Q: What is the target, and where is its site?

A: It is an AsnC family transcriptional regulator from Pseudomonadota. The site spans a helix, a strand and adjoining loops.

Q: The target sequence is: MTDAMDLKILGKLQKDCTQSLDLLSDSVGLSSTSCYRRIRRLESVGIIKAKVAVLDEKKLGIQVTAFFLIKLDKDSNDIDRKMQHILVNHPEIQDCYLMTGEFDFVMVAKFRDATEYTEYIYRFLDTYRDIPIRTYSSTLVVRTVKKSYELPLQGVQHLPPDL

The starting 93-residue minibinder is: DKLLKIVAKMLKFAEDGNYDELVDAANELYDLIKNNKDFDIKKKKPGPRTKSFIANNIAESIAKFVKKVKIFTAEEIKIFIEVQSSLLERLLQ

Predicted complex (target, then binder):
Amino acid sequence: MTDAMDLKILGKLQKDCTQSLDLLSDSVGLSSTSCYRRIRRLESVGIIKAKVAVLDEKKLGIQVTAFFLIKLDKDSNDIDRKMQHILVNHPEIQDCYLMTGEFDFVMVAKFRDATEYTEYIYRFLDTYRDIPIRTYSSTLVVRTVKKSYELPLQGVQHLPPDL
Amino acid sequence: DKLLKIVAKMLKFAEDGNYDELVDAANELYDLIKNNKDFDIKKKKPGPRTKSFIANNIAESIAKFVKKVKIFTAEEIKIFIEVQSSLLERLLQ
Repeated sequence: MTDAMDLKILGKLQKDCTQSLDLLSDSVGLSSTSCYRRIRRLESVGIIKAKVAVLDEKKLGIQVTAFFLIKLDKDSNDIDRKMQHILVNHPEIQDCYLMTGEFDFVMVAKFRDATEYTEYIYRFLDTYRDIPIRTYSSTLVVRTVKKSYELPLQGVQHLPPDL
Repeated sequence: DKLLKIVAKMLKFAEDGNYDELVDAANELYDLIKNNKDFDIKKKKPGPRTKSFIANNIAESIAKFVKKVKIFTAEEIKIFIEVQSSLLERLLQ
């Protein structure tokens, strides 16, 4: 399904998906026709999931990023499922991970300002006071040192399903 | 309220670049929050203790901030103080 040339194309696309087909195909050493077919196949199988603009949150007035860390008091599949359902529906939450470490959930959320951040926290904790939370931590991200959307493709190898 | 007055001083010290005074005010705020019995709400029913969670979160954030304030920019310090102020204002309602 995904060969070494496909990975080379993906490497270029994840850095800049707006290149013309001619420039992209030249950079990977393919004809434009072959490059186009590979890209369409990668899209059709879902390896290329989306092409989106990356926005500057500060220029849009989104100034607060926070991490939430939650450890539940009880191990229960029902409580974990309830928490996941709740968190999926909160538009302020950008990422939510169910984990096997010290904390059960880690979330990243974005807010315009301190007021929105405070209102979300109080609404969350008050609305869900019956969820048995043992540990709650909300941590302001003071500085984003690195944020990357690029996957490490070096060494990824796949066999076509019809070899 | 004394806690909110300290936060207002912290913001002023940060704006003026008085970082030694900022640290002193932050440490005073930490101590007052940690020792405030009104924030240690006894849990009589199941569920999260909202005031205790938020008060402890403010205190721990301040403690970490004090240790690292030298590497933060003025804008980063301002936003940090504004976030803690917002939480504290709501906590005191």

How should I read the results?

A: All structures and binding outcomes are model predictions, and experiments might disagree. Residues numbered above 100 are the target's; the rest are the binder's unless stated. Each round is compared with the reference, the best design so far.

Q: Asp38 has no steady contact, while Ser86 hydrogen-bonds to Thr118 and Ala114's backbone. What does D38K+S86T do to affinity?

A: Leaves it about the same, as predicted. Lys38 stays clear of the target. Thr86 rests on Ala114 without either bond, suggesting they are dispensable. The reference stays.

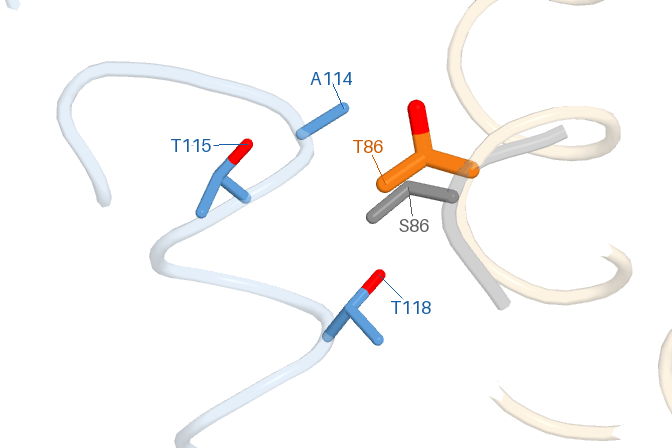
S86T near Ala114 and Thr118, with the old side chain gray, the new orange and target residues blue. Throughout, dashed lines are the polar contacts of just the one model drawn; the text goes by what most predictions agree on, which may be fewer bonds.

Q: Ser61 grazes Ser138, and Ile71's backbone bonds to Arg143. Is S61N+I71D tighter, looser or the same?

A: Tighter, computationally, and it becomes the reference. Asn61 hydrogen-bonds to Ser138's backbone, Asp71 keeps its backbone bond, and Val83 gains the target's Val64. The longer amide may help by reaching the strand, though neither mutation is isolated.

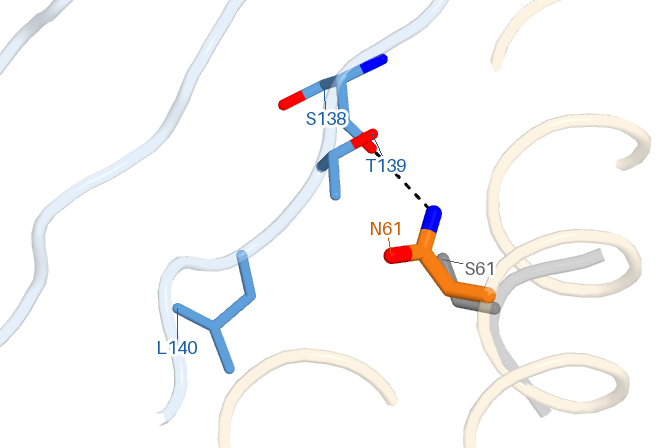
S61N beside Ser138, Thr139 and Leu140.

Q: Glu76 touches Val142 and forms a salt bridge with Arg143; Arg90 lies against Thr118 and Tyr122. E76I+R90S: gain, loss or wash?

A: A large predicted loss, with no reliable docked structure. Removing a charge pair and a long packing side chain together may be too much.

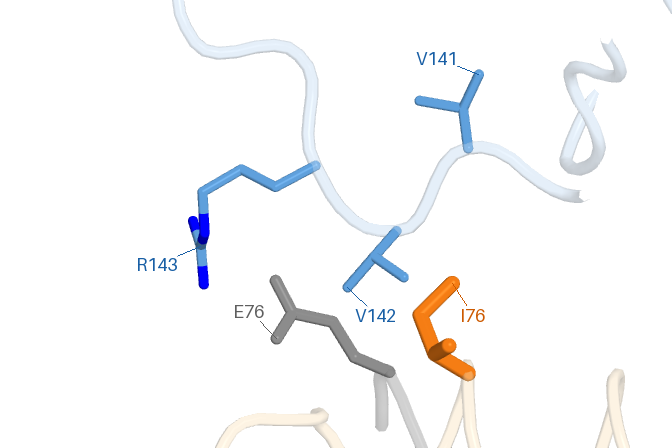
E76I beside Val142 and Arg143.

Q: Pro48 touches Arg129, Asp71's backbone holds Arg143, and Phe80 covers Leu140. How does P48A+D71E+F80G affect affinity?

A: Predicted affinity hardly moves, so the reference stands. Ala48 loses contact, Glu71 keeps the bond, and Gly80 only brushes Leu140. Arg49 gains backbone partners at Tyr128 and Ile131, perhaps compensating.

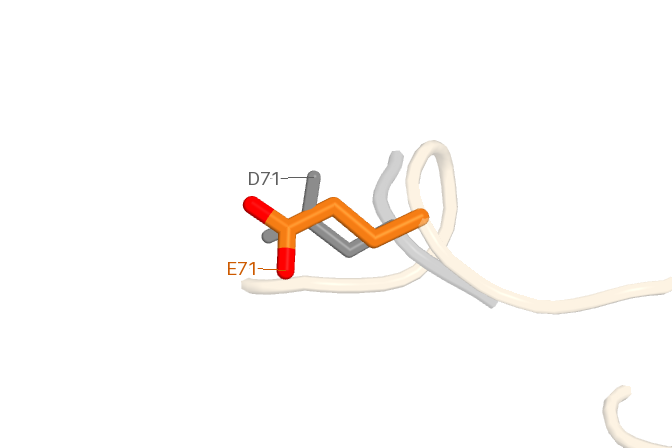
D71E, with no target residue near enough to draw.

Q: Asn61 bonds to Ser138, Asp71 to Arg143, and Phe80 meets Leu140. Your verdict on N61L+D71E+F80S?

A: Much looser in the model. Glu71 keeps its bond, Ser80 skims Leu140, and Leu61 loses contact. Since the previous round tolerates Glu71 and a small residue at 80, suspicion falls on leucine, whose side chain cannot hydrogen-bond.

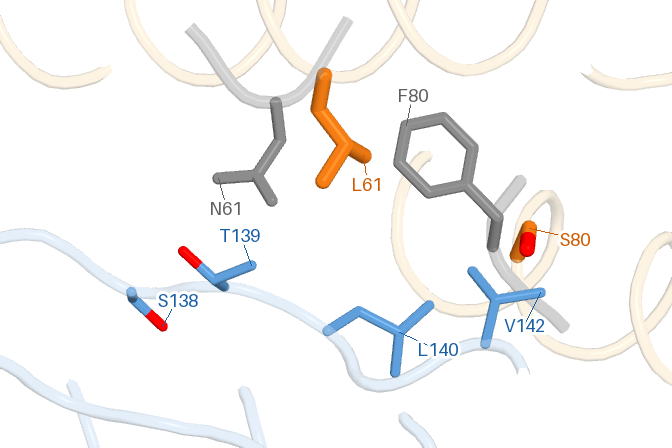
N61L+F80S near Ser138, Leu140 and Val142.

Q: Leu87 nestles against Tyr117 and Thr118, and Asp71 has its Arg143 bond. Quick check on D71E+L87K?

A: A predicted loss. Glu71 again keeps the bond, while Lys87 lies against Tyr117 and Ile121. A positive charge probably sits poorly on that hydrophobic patch.

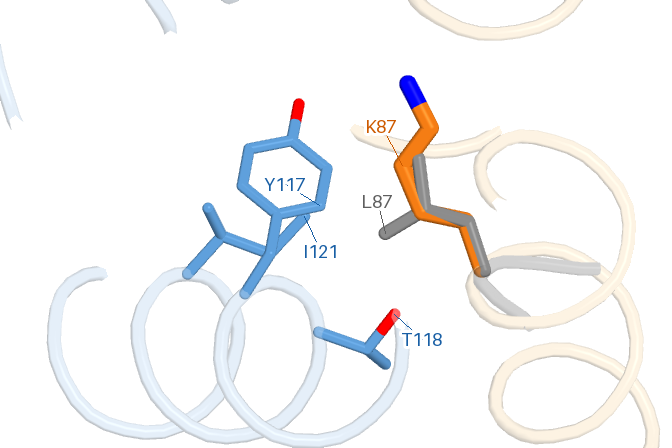
L87K among Tyr117, Thr118 and Ile121.

Q: Ile54 contacts Ile121, Tyr122 and Leu125; Asn57 bonds to Ser138's backbone. What happens to affinity with I54F+N57V?

A: It falls sharply in the prediction. Phe54 misses Leu125, Val57 cannot make the bond, and Asn61 loses its own. Extra bulk and lost polarity may together unseat this binder helix.

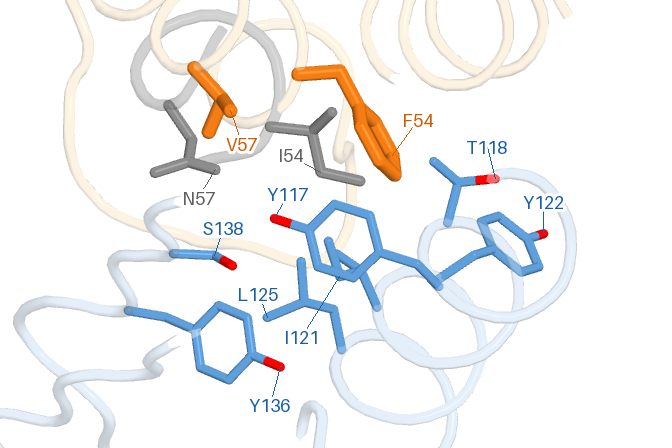
I54F+N57V near Ile121, Tyr122, Leu125 and Ser138.

Q: Glu76 pairs with Arg143, and Ser86 bonds to Ala114 and Thr118. Tighter, looser or unchanged with E76I+S86Y?

A: Far looser, as modelled. Tyr86 adds a bond to Thr115, but Ile76 retains only Val142 and Phe80 leaves Leu140. The missing salt bridge is a likely cost, and tyrosine's bulk may shift the helix.

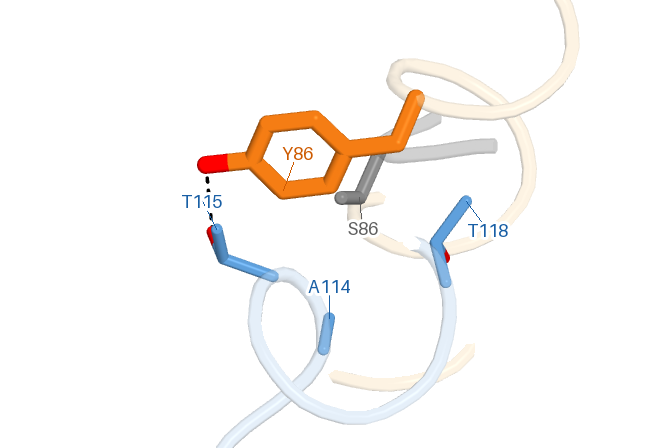
S86Y beside Ala114, Thr115 and Thr118.

Q: Glu76 meets Val142 and Arg143, Phe80 covers Leu140, and Leu91's backbone bonds to Tyr122. Is E76D+F80Y+L91Y a gain, loss or wash?

A: A heavy computed loss. Asp76 keeps the salt bridge and Tyr91 the bond, but Tyr80 scarcely reaches Leu140 and Ile54 leaves Ile121. Poorer packing may outweigh the preserved charge pair.

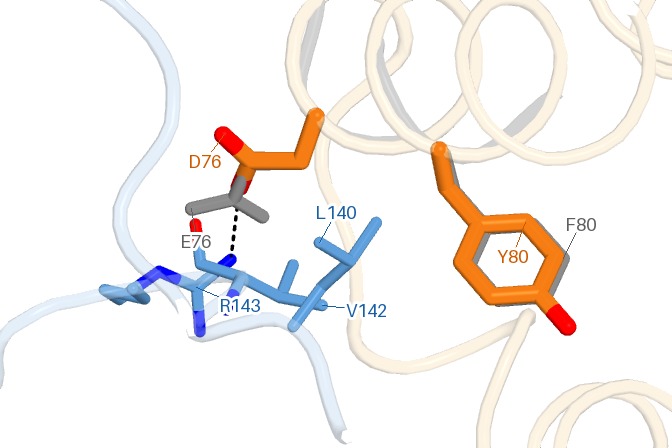
E76D+F80Y near Leu140, Val142 and Arg143.

Q: Asp71 bonds to Arg143, Ser86 to Ala114 and Thr118, and Arg90 leans on Thr118 and Tyr122. What does D71F+S86G+R90M do?

A: Greatly reduces predicted affinity. Phe71 keeps its bond and Met90 still packs, but Gly86 nearly loses contact. Glycine may weaken the helix, and methionine offers no charge to nearby Glu119.

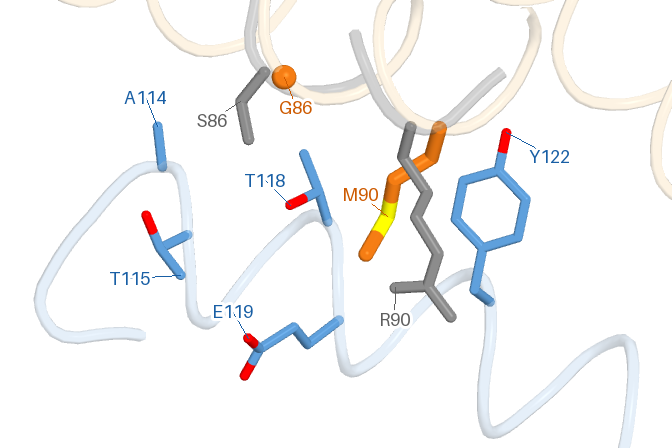
R90M+S86G near Ala114, Thr118, Glu119 and Tyr122.

Q: Phe72 touches Val142, and Ser86 has its bonds to Ala114 and Thr118. What is the verdict on F72Y+S86T?

A: About the same predicted binding, so neither is kept. Tyr72 still meets Val142, and Thr86 rests on Ala114 and Thr118. Similar shapes seem to suffice.

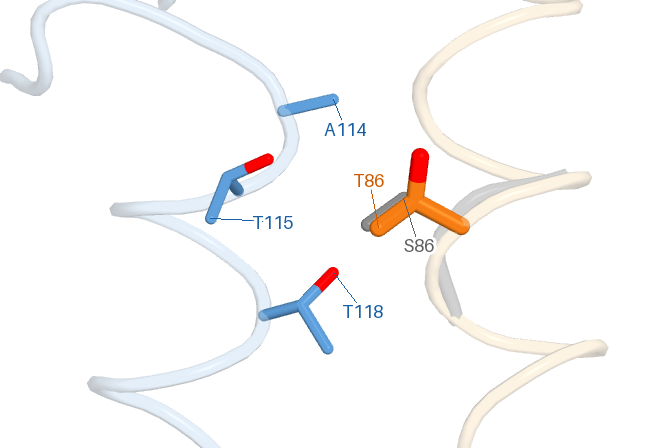
S86T beside Ala114, Thr115 and Thr118.

Q: Thr50 touches Tyr122 and Leu125 and bonds to Asp126; Asn61 bonds to Ser138. Gain, loss or wash for T50V+N61R?

A: A large modelled loss. Val50 keeps the packing but lacks the hydroxyl for Asp126, a possible cost. Arg61 bonds to both Tyr117 and Ser138, so more hydrogen bonds need not mean a better design.

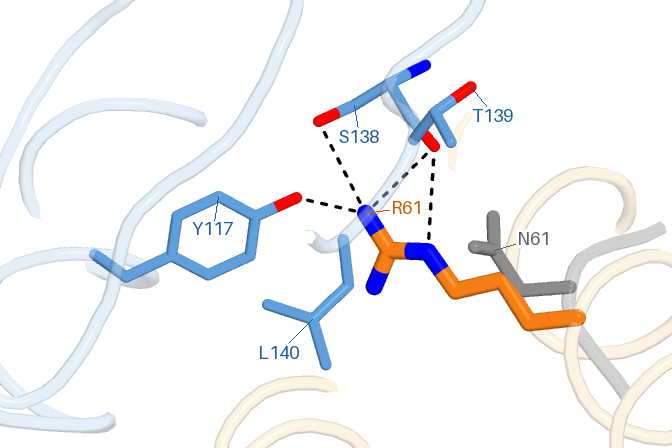
N61R near Tyr117 and Ser138.

Q: Phe53 contacts Leu125, Ile133 and Tyr136, Glu82 grazes Ala114, and Leu87 meets Tyr117 and Thr118. How does F53N+E82R+L87H change affinity?

A: It is predicted to drop steeply, and the binder's placement becomes uncertain. Losing Phe53's hydrophobic ring is a plausible cause, but the three effects cannot be separated.

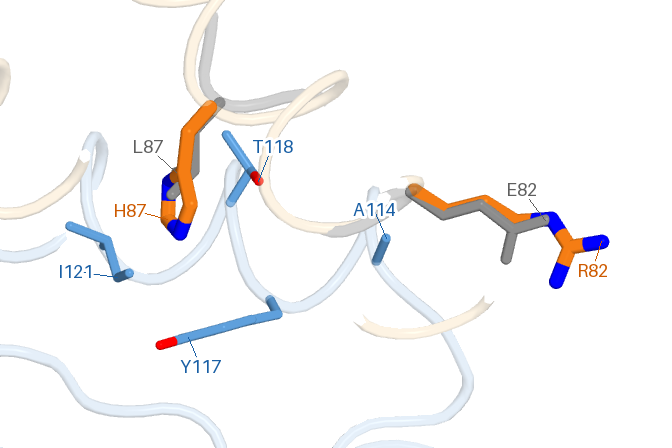
L87H+E82R near Ala114, Tyr117 and Thr118.

Q: With Phe53 in that cluster, Asn61 bonded to Ser138, and Ser86 to Ala114 and Thr118, is F53R+N61Q+S86T tighter, looser or the same?

A: Looser, the model says. Gln61 keeps its bond and Thr86 packs as before. Arg53 bonds to Ile133's backbone but loses Leu125, probably a poor trade in a hydrophobic spot.

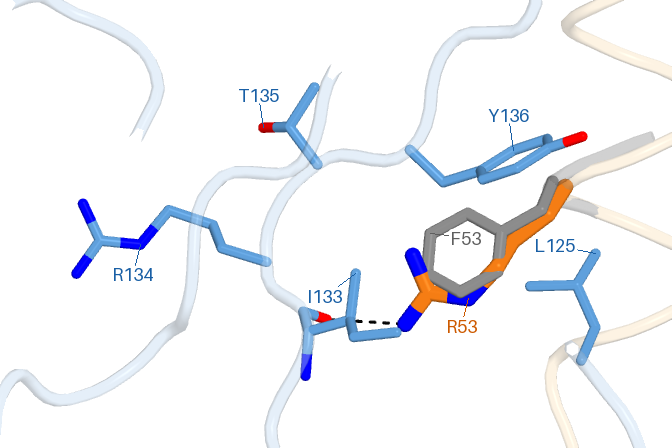
F53R among Leu125, Ile133 and Tyr136.

Q: Ile54 touches Ile121, Tyr122 and Leu125, Glu76 pairs with Arg143, and Phe80 covers Leu140. Quick check on I54F+E76Q+F80Y?

A: A big predicted loss. Tyr80 keeps Leu140, but Gln76 has only a hydrogen bond to Arg143. Phe54 loses Ile121, and Thr50 and Phe53 leave Leu125, suggesting the ring crowds its neighbours.

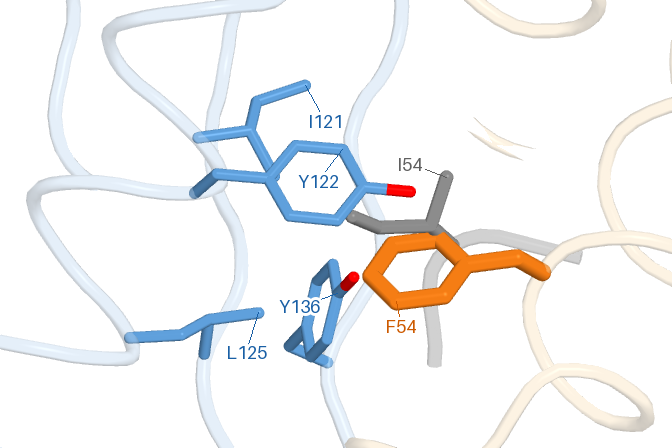
I54F near Ile121, Tyr122 and Leu125.

Q: Pro46 has no steady contact, Ser86 bonds to Ala114 and Thr118, and Leu87 meets Tyr117 and Thr118. What does P46D+S86T+L87Q do to affinity?

A: Raises it, by prediction, making this the reference. Asp46 stays clear, Thr86 touches Ala114, and Gln87 touches Thr118. Arg90 gains a salt bridge to Glu119, but that also appears in losing designs, so the contacts don't fully explain the gain.

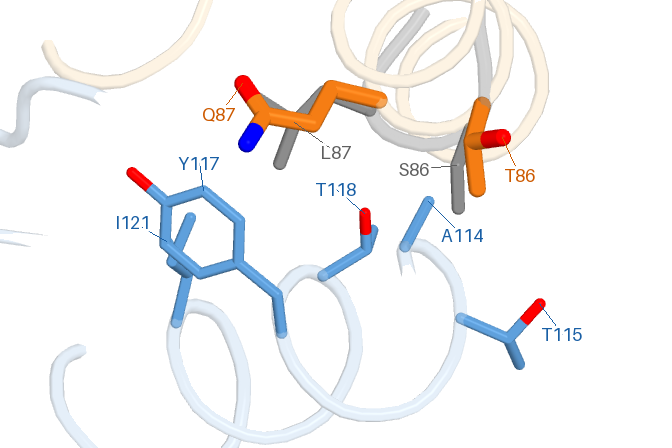
L87Q+S86T near Ala114, Tyr117 and Thr118.

Q: Neither Asp24 nor Arg49 steadily contacts the target. Your verdict on D24K+R49K?

A: Much the same predicted binding, and the reference holds. Lys24 stays clear and Lys49 brushes Ile133, so both are probably peripheral.

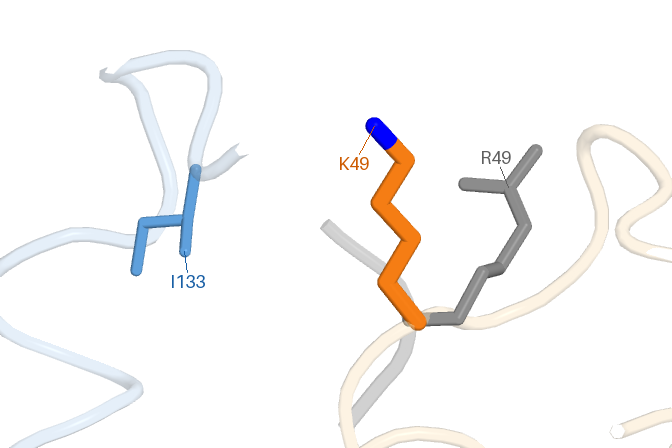
R49K beside Ile133.

Q: Phe53 contacts Leu125, Ile133 and Tyr136, and Leu91's backbone bonds to Tyr122. F53H+L91F: gain, loss or wash?

A: A computed loss. His53 bonds to Tyr136's backbone but gives up Leu125 and Ile133, Phe91 loses its bond, and Thr50 and Ile54 shed contacts. The smaller, polar ring probably fills the cluster less well.

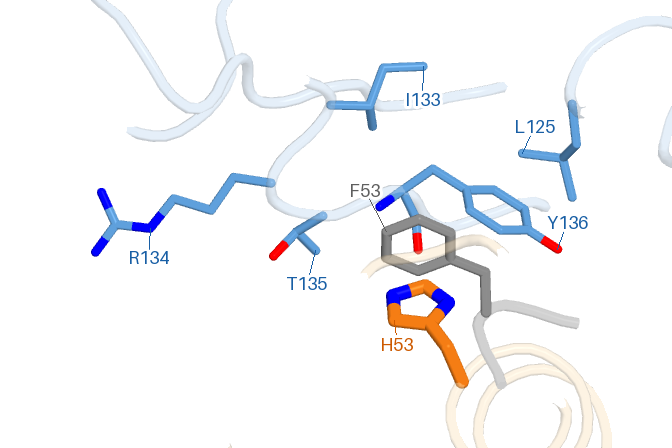
F53H among Leu125, Ile133 and Tyr136.

Q: Which design is best overall?

A: The one carrying P46D+S61N+I71D+S86T+L87Q, predicted to be far better than the start: DKLLKIVAKMLKFAEDGNYDELVDAANELYDLIKNNKDFDIKKKKDGPRTKSFIANNIAENIAKFVKKVKDFTAEEIKIFIEVQSTQLERLLQ

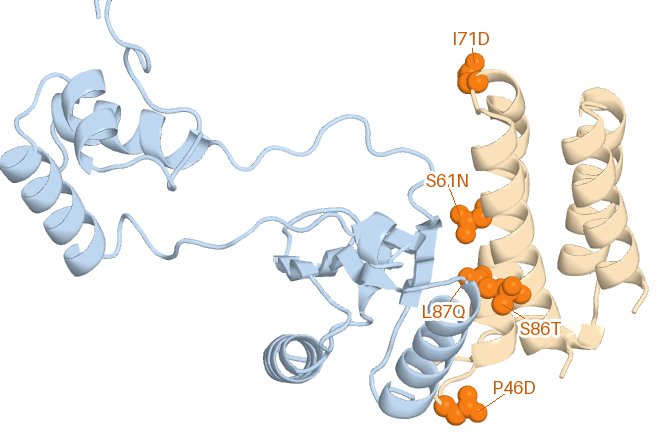
The final complex, with the target pale blue, the binder pale orange and changed side chains as orange spheres.

Q: What does this target want from a binder?

A: The predictions favor hydrophobic Phe53 and Ile54 against the patch of Ile121, Tyr122, Leu125, Ile133 and Tyr136, with Thr50's hydroxyl reaching Asp126. They favor short amides at 57 and 61 for Ser138's backbone, and the charges of Glu76 and Arg90 opposite Arg143 and Glu119. Phe72, Phe80 and Val83 cover Val142 and Leu140, though 72 accepts tyrosine and 80 accepts glycine in one combination. Position 71 bonds through its backbone, 86 suits serine or threonine, and 87 suits leucine or neutral glutamine.

They disfavor polar residues at 53, a ring at 54, hydrophobic replacements at 57 or 61, lysine at 87 and losing the charge at 76. Because mutations always come in groups, each preference is an inference.